Editing a nanobody against a DUF5666 domain-containing protein

The target is a DUF5666 domain-containing protein from an Acidobacteriota bacterium: MTRLKQLAFTGVLAATLALTSTSPAWSHHSHAMFDHDKEVTITGTVSQYIFRNPHVFLYMDVKNDAGETITYTVEFSNLTNMLKMGFAATTFKAGDKVTVTMHPLNDGRPGGNYIVATTEDGKQLGRL

The starting nanobody, numbered sequentially along its chain, is: EVQLVESGGGLVQAGGSLRLSCVASGITLGNLRLAWYRQPPGNERDWVATIGSGSTEYADSVKGRFTVSRDNAKNTLYLQMNSLEPEDTATYYCWDPWRNIWGQGTLVTVSS

Structure prediction before any mutation:
């Protein structure tokens, strides 16, 4: 939908990205772990769901095109926010199929910061 | 292989201080968001402190008494615990959530 129009806005976004990229040595010490300009959607099998403060974590196994299993780490919010969004300690369990959209890690490791999760029965939870 | 090894626990009187260490091997800690948890006897693990790139957060029960820090030259995470209370008695763990790795823990016993 926005691919060609994003290219048309690339001049403005490129100026924004160029401003961030013109901060050489001290910018790689940035506190931002996640690329908030990207969204990645993964589908896989829950391996572990840790429902604790200060951040909930979901670990999920995703098969790549080569048939290898890659474990993704998805950071969520604190318990108060998670409960407001309809997540509970029982929302996921090992073996469940799940789809997650997230802002990926900047350093290329498999993982990110959640946007939305879709349960196996199609329930969408998160920042809707 | 990536390992986290806690040390520095022991027996201390109420009001005393201890510094816990968590030495990482197989990874560089760098700016990773890492955490300290504790498990009191017969209870669940409770969050204690988190250190990220340029930020620290503390559980209300330890705020003002505990300080988390890191020394990248030693690849070590620290927890400075001051004004210890008997309620601080627990096994203390460091945790790397991005690899889902826990240390084996170090026991802190605070006597009254």
């Amino acid at each position: 939908m926005t691919r060609l129009k994003q290219l048309a806005f690339t001049g403005v976004l490129a100026a924004t990205l160029a401003l961030t990229s013109t901060s050489p040595a001290w910018s790689h010490h940035s506190h931002a772990m996640f690329d908030h300009d990207k969204e990645v959607t993964i589908t896989g099998t829950v391996s572990q769901y840790i429902f604790r403060n200060p951040h909930v974590f979901l670990y999920m196994d995703v098969k790549n095109d080569a048939g290898e299993t890659i474990t993704y780490t998805v950071e969520f919010s604190n318990l108060t926010n998670m409960l407001k969004m309809g997540f509970a300690a029982t929302t996921f369990k090992a073996g469940d199929k799940v789809t997650v959209t997230m802002h990926p890690l900047n350093d290329g490791r498999p993982g990110g910061n959640y946007i939305v999760a879709t349960t196996e029965d199609g329930k969408q939870l998160g920042r809707l | 292989e990536v390992q986290l090894v806690e040390s520095g626990g022991g027996l201390v009187q109420a009001g005393g201080s201890l510094r816990l260490s968590c030495v990482a091997s197989g990874i560089t800690l760098g700016n990773l968001r890492l955490a300290w948890y504790r498990q009191p006897p017969g209870n669940e693990r409770d969050w204690v402190a988190t250190i990220g790139s340029g930020s620290t957060e503390y559980a209300d029960s330890v705020k003002g008494r505990f300080t988390v820090s890191r020394d990248n030259a030693k690849n070590t995470l620290y927890l400075q615990m001051n004004s210890l209370e008997p309620e601080d008695t627990a096994t203390y763990y460091c945790w790397d959530p991005w690899r889902n790795i826990w240390g084996q823990g170090t026991l802190v016993t605070v006597s009254s």

All structures and outcomes described here are computed predictions, not measurements.

1. The first candidate carries Gly54Thr in CDR2 and is predicted to be a worse binder than the starting design. Neither version settles into a reliable position on the target, so there are no contacts to explain the difference. Glycine allows backbone shapes that branched threonine adopts poorly, which may matter in this loop. The starting sequence remains the working design.

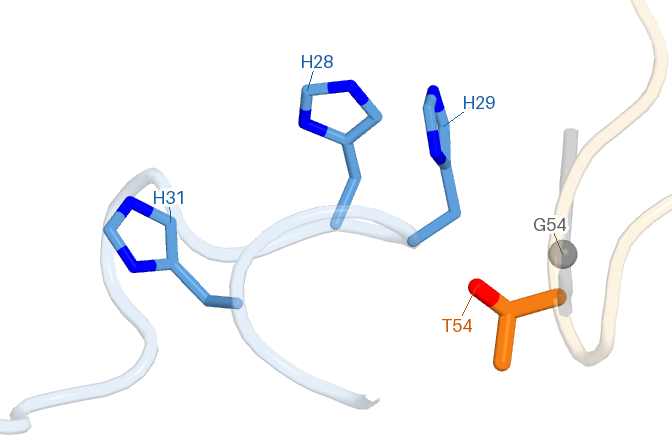
Gly54Thr is shown with the old residue in gray, the new one in orange, and target His28, His29 and His31 in blue. Here and below, any dashes link polar atoms that lie close in one sampled model; the discussion ignores those that don't recur across predictions.

2. The Leu32Val candidate, edited in CDR1, should bind the target more tightly than the working design. With leucine the nanobody has no dependable placement, whereas with valine it docks and the new side chain rests against target Met33. Valine is shorter and branches closer to the backbone, a hydrophobic shape that may fit the methionine better. Leu32Val is carried forward.

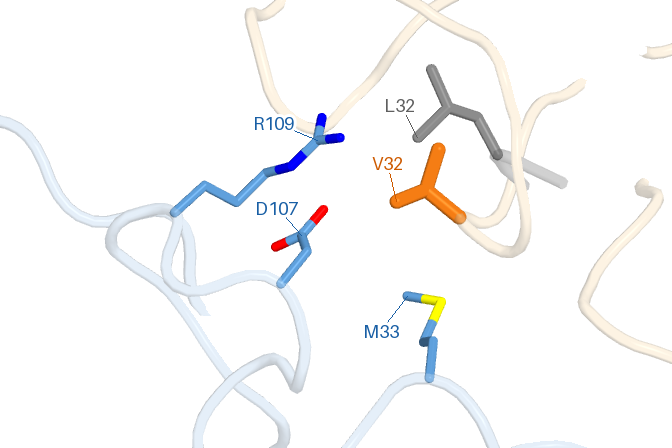
Leu32Val is shown with target Met33, Asp107 and Arg109.

3. If Ser53Asn is applied to CDR2, binding is expected to stay about level. The serine only grazes target His29, Ala32 and Met33, while the longer asparagine lies more firmly against Ala32. Alanine offers little surface to bury, which may be why the closer contact brings no clear gain. The working design keeps Ser53.

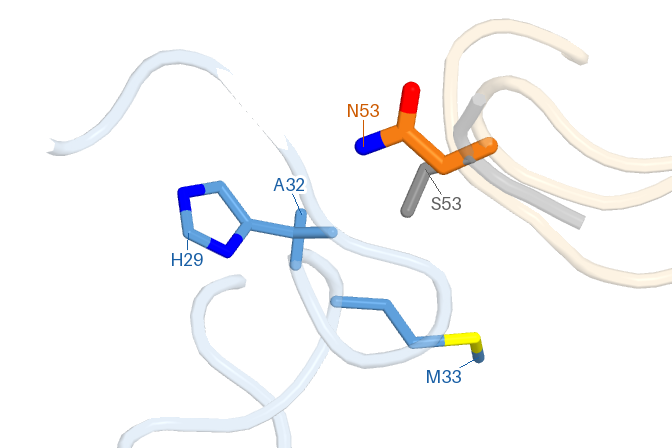
Ser53Asn is shown with target His29, Ala32 and Met33.

4. With Arg33Asp in CDR1, the candidate roughly matches the working design in predicted binding. The arginine forms a salt bridge with target Glu75, hydrogen-bonds to the backbone of target Ser30, and lies against Met33, His55 and Glu75. Aspartate trades these for contact with target His29 and puts a negative charge near Glu75, which looks costly. However, the binder's framework residue Tyr37 gains contact with target Arg52, and the new contacts may offset the losses. The edit is not kept, but it suggests that the salt bridge is dispensable.

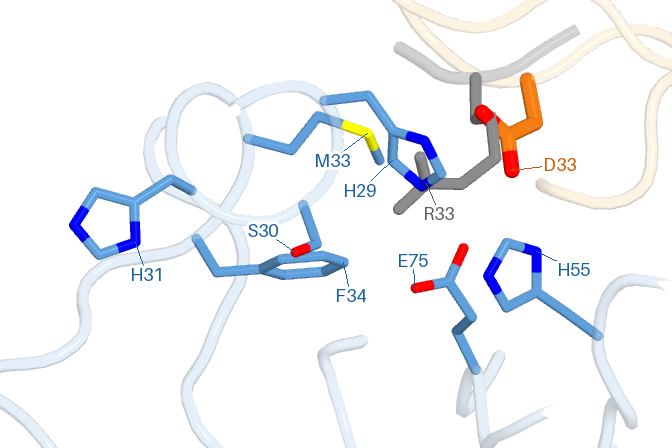
Arg33Asp is shown with target residues including His29, Ser30, Met33, His55 and Glu75.

5. The Asn31Phe candidate is modelled as a far worse binder than the working design. This CDR1 asparagine makes only light contact with target Met33, yet with phenylalanine the nanobody no longer docks reliably. So faint a contact does not explain so large a loss, though the site may lack room for a ring or may favor a polar side chain. Asn31 stays.

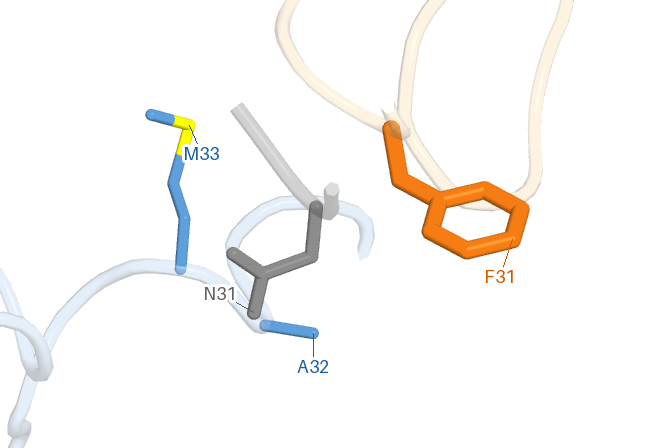
Asn31Phe is shown with target Ala32 and Met33.

6. The Trp98His candidate, edited in CDR3, should bind much less tightly than the working design. The tryptophan nestles among target Met33, Phe34, Phe57, Thr73, Glu75 and Leu105, and its backbone hydrogen-bonds to Thr73. With histidine, no trustworthy binding arrangement emerges. The smaller, more polar ring probably cannot fill this largely hydrophobic site, and Trp98 is retained.

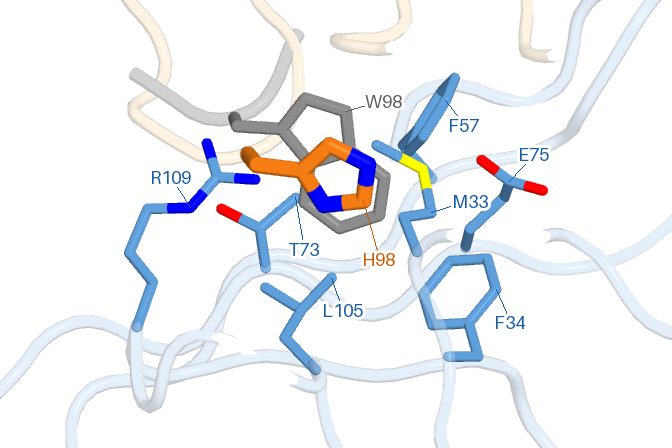
Trp98His is shown with target residues including Met33, Phe34, Phe57, Thr73, Glu75 and Leu105.

7. If Val32Thr, Ser53Tyr and Pro97Arg are applied together, one in each CDR, predicted binding falls sharply. In the working design, Val32 meets target Met33, Ser53 skims the target loop around Ala32, and Pro97 sits against target Phe57 while its backbone hydrogen-bonds to target Tyr59. The candidate makes one hydrophobic contact residue polar, makes another charged and adds bulk in CDR2, and its placement becomes uncertain. Any of these edits could be responsible, and none is kept.

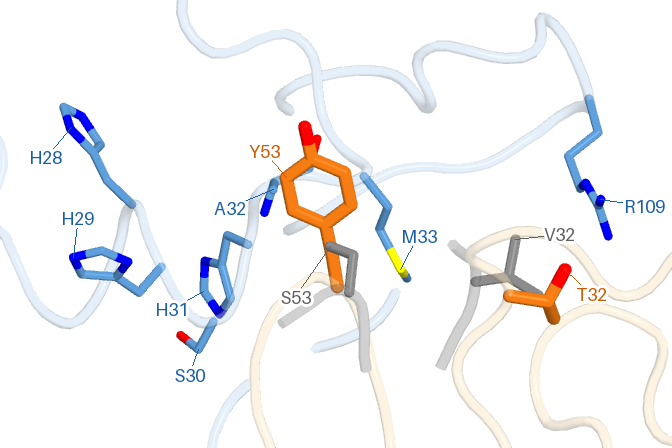
Ser53Tyr and Val32Thr are laid onto the earlier design's pose, with target His28 through Met33 and Arg109.

8. The candidate combining Arg33Gly, Ser53Leu and Asn100Ser falls far behind the working design in predicted binding. It removes the arginine that pairs with target Glu75 and puts a hydrophobic side chain at the lightly engaged position 53. It also shortens Asn100 in CDR3, which hydrogen-bonds to target Gln48 and leans on target Tyr59. No reliable complex results. Disturbing several loops at once may be too much, but the separate effects cannot be told apart. All three edits are dropped.

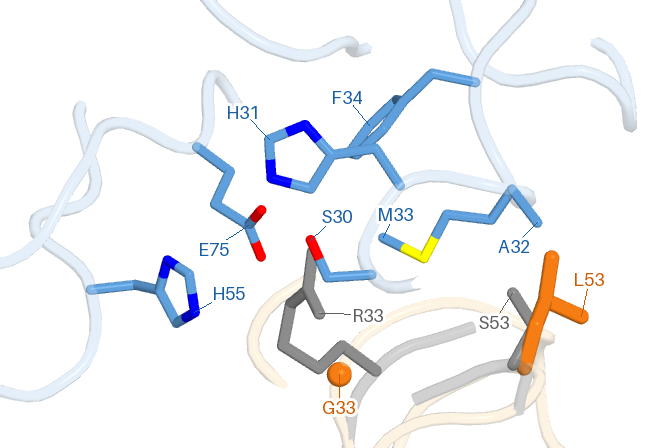
Arg33Gly and Ser53Leu are laid onto the earlier design's pose, with target Ser30 through Phe34, His55 and Glu75.

9. The Pro97Ala candidate is predicted to be a far worse binder than the working design. Proline lays its ring against target Phe57 and makes a backbone hydrogen bond to target Tyr59, while the alanine version finds no settled position. Alanine could in principle make the same backbone bond, so the loss probably reflects the ring, which both supplies a surface for the phenylalanine and stiffens CDR3. Pro97 stays.

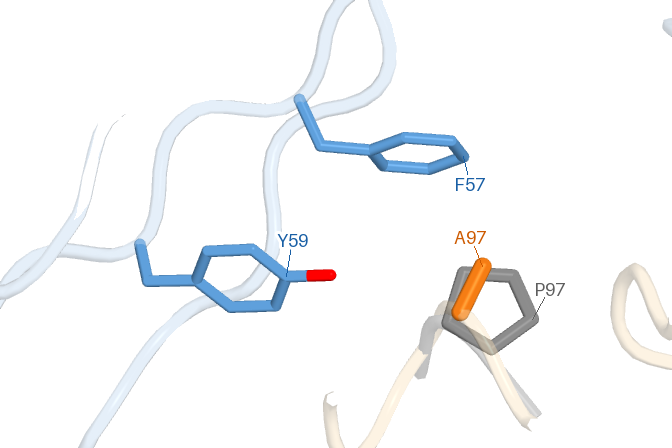
Pro97Ala is shown with target Phe57 and Tyr59.

10. The Arg33Pro candidate should bind less tightly than the working design. The arginine's contacts with target Ser30, Met33, His55 and Glu75 give way to an uncertain placement. Since aspartate is tolerated here, losing the positive charge is unlikely to be the whole cause. Proline restricts the backbone and lacks an amide hydrogen, so it may distort this end of CDR1. The edit is discarded.

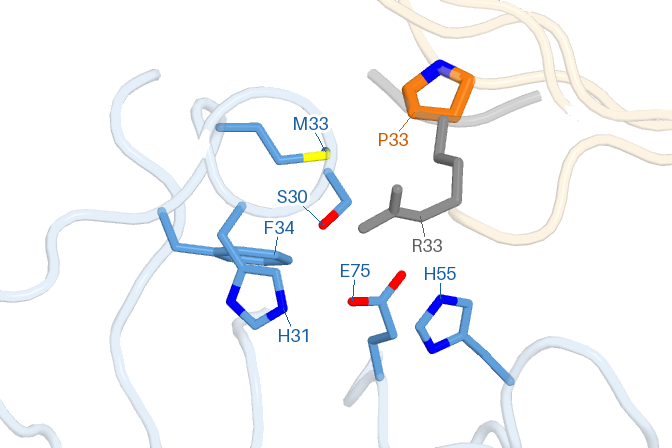
Arg33Pro is shown with target residues including Ser30, Met33, His55 and Glu75.

11. If Pro97Glu is applied to CDR3, binding is expected to drop steeply. The proline's contacts with target Phe57 and Tyr59 are again at stake, and the candidate cannot be placed with confidence. A flexible, negatively charged side chain is a poor substitute for a ring beside an aromatic surface. Because neutral alanine also fares badly, the simplest inference is that proline itself matters, and the working design keeps it.

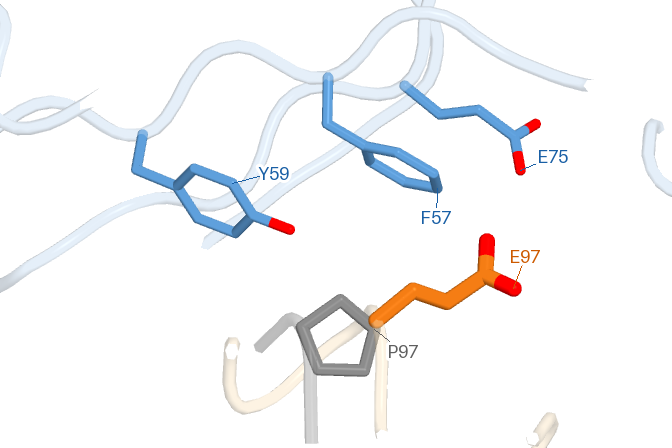
Pro97Glu is shown with target Phe57, Tyr59 and Glu75.

12. With Val32Leu, Ser53Lys and Glu57Thr, the candidate greatly underperforms the working design in computed binding. Before the edits, Val32 rests on target Met33, while the two CDR2 residues make only glancing contacts, Ser53 around target Ala32 and Glu57 with target Pro54 and His55. Afterwards there is no dependable docking. Restoring leucine undoes the earlier favorable edit and plausibly contributes, but the CDR2 edits may also cost something. None is carried forward.

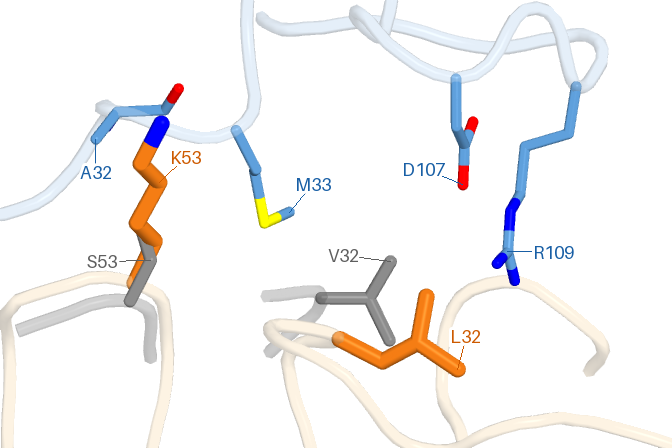
Ser53Lys and Val32Leu are laid onto the earlier design's pose, with target Ala32, Met33, Asp107 and Arg109.

13. The Ser55Tyr candidate is modelled as a much poorer binder than the working design. This CDR2 serine just brushes target His29 and Ser30, and with tyrosine the nanobody loses its well-defined position. The contacts leave the cause open, though the ring may crowd the target loop. As with Asn31Phe, light contact does not necessarily mean there is space to fill. Ser55 stays.

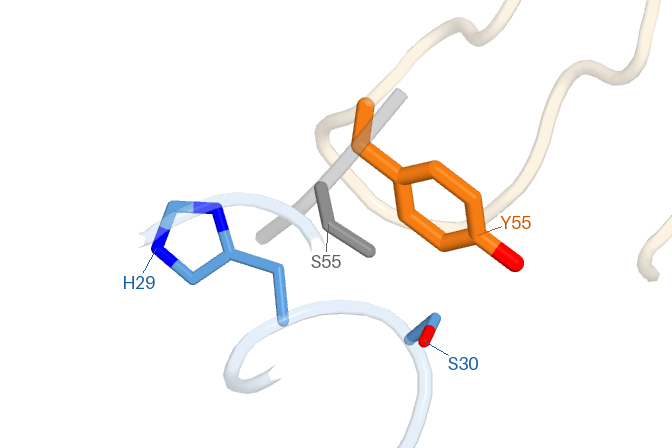
Ser55Tyr is shown with target His29 and Ser30.

14. The Arg99Tyr candidate, edited in CDR3, should bind more tightly than the working design. The binder's arginine sits close to target Arg109, bringing two positive charges together, whereas tyrosine lies against that side chain. The gain probably comes from relieving the repulsion, from offering the arginine an aromatic face, or from both. Arg99Tyr joins Leu32Val in the working design.

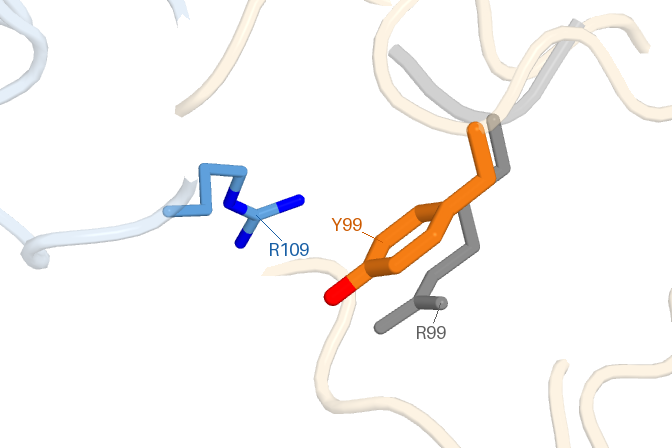
Arg99Tyr is shown with target Arg109.

15. If Tyr99Asp is applied at the same position, predicted binding goes down by a large margin. The tyrosine's packing against target Arg109 is replaced by a salt bridge to it. Opposite charges look attractive, but both must shed water to pair, and aspartate offers much less surface than a ring. This position appears to reward packing more than charge pairing, and Tyr99 is retained.

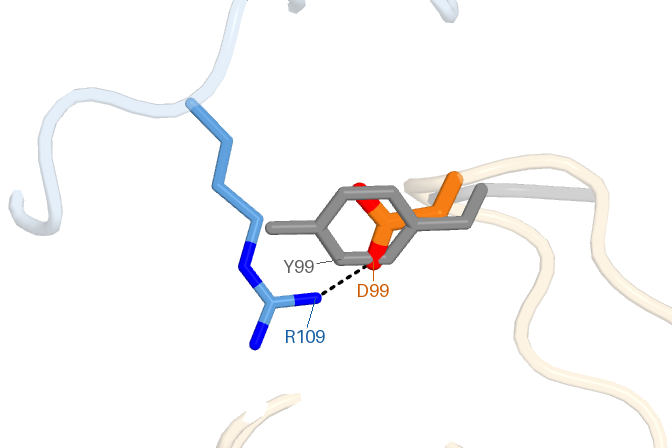
Tyr99Asp is shown with target Arg109.

16. The candidate combining Val32Tyr and Leu34Asn in CDR1 with Ser53Gly in CDR2 far outperforms the working design in predicted binding. In the working design as now modelled, Val32 lies against target Arg109. Tyrosine reaches further, spanning target Met33, Leu105, Asp107 and Arg109 and hydrogen-bonding to the backbone of Asp107. Binder position 34 has no consistent target contact before or after, and Gly53, like the serine it replaces, only skims the target loop around Met33. Elsewhere, binder Asn31 gains hydrogen bonds to the backbone of target His31 and Ala32, while binder Arg33 loses its bond to target Ser30 and its packing on Glu75, though the salt bridge remains. The tyrosine makes the most visible new contacts, but the other edits may help the loops settle, so the credit belongs to the set. All three are kept.

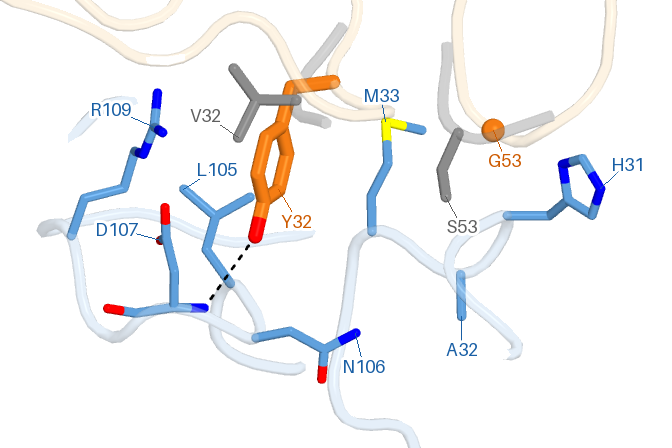
Val32Tyr and Ser53Gly are shown with target His31 through Met33, Leu105 through Asp107, and Arg109.

Candidate 16 is the best design overall, with a confidently modelled interface and far better predicted binding than the start. It differs from the starting nanobody by Leu32Tyr, Leu34Asn, Ser53Gly and Arg99Tyr.

Its sequence is: EVQLVESGGGLVQAGGSLRLSCVASGITLGNYRNAWYRQPPGNERDWVATIGGGSTEYADSVKGRFTVSRDNAKNTLYLQMNSLEPEDTATYYCWDPWYNIWGQGTLVTVSS

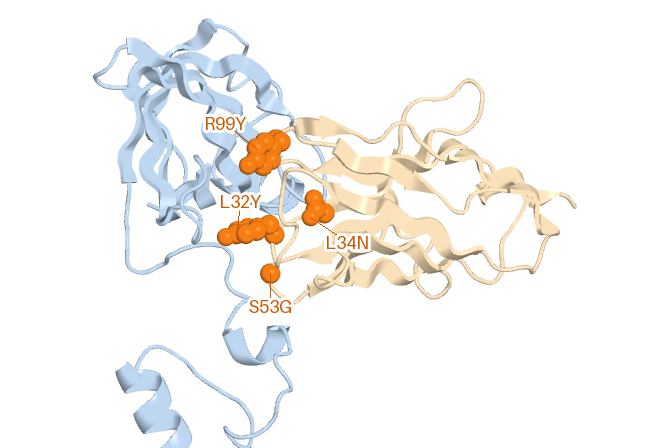
The whole final complex is shown with the target in pale blue, the binder in pale orange, and the side chains that differ from the start as orange spheres.

Against this target, the predictions favor a CDR3 that presents rings to the target's strands. The binder's Trp98 fills the site bordered by target Phe34, Phe57 and Leu105, and its rigid Pro97 rests on Phe57. Both add backbone hydrogen bonds, and every replacement tried for either is strongly disfavored. Beside them, binder Trp95 covers target Ile50 and Phe57, and binder Asn100 hydrogen-bonds to target Gln48, although neither is tested by a single edit.

Around target Arg109, the predictions favor aromatic side chains. Tyrosine is preferred to either arginine or aspartate at binder position 99, and the best design has another tyrosine at position 32, accompanied by Asn34 and Gly53. Along the target loop from Ser30 to Met33, small or polar binder residues are favored, notably Asn31, which hydrogen-bonds to the loop's backbone. Binder Arg33 pairs with target Glu75, but aspartate does about as well where it is tried. The final model also has binder Tyr37, Trp47 and Glu57 meeting target Arg52, Pro54 and His55 respectively, with their individual contributions untested.

The predictions argue against replacing the binder's Pro97 or shrinking Trp98, and against bulky aromatics at positions 31 and 55, proline at 33, threonine at 54, and giving up the ring at 99 for a salt bridge.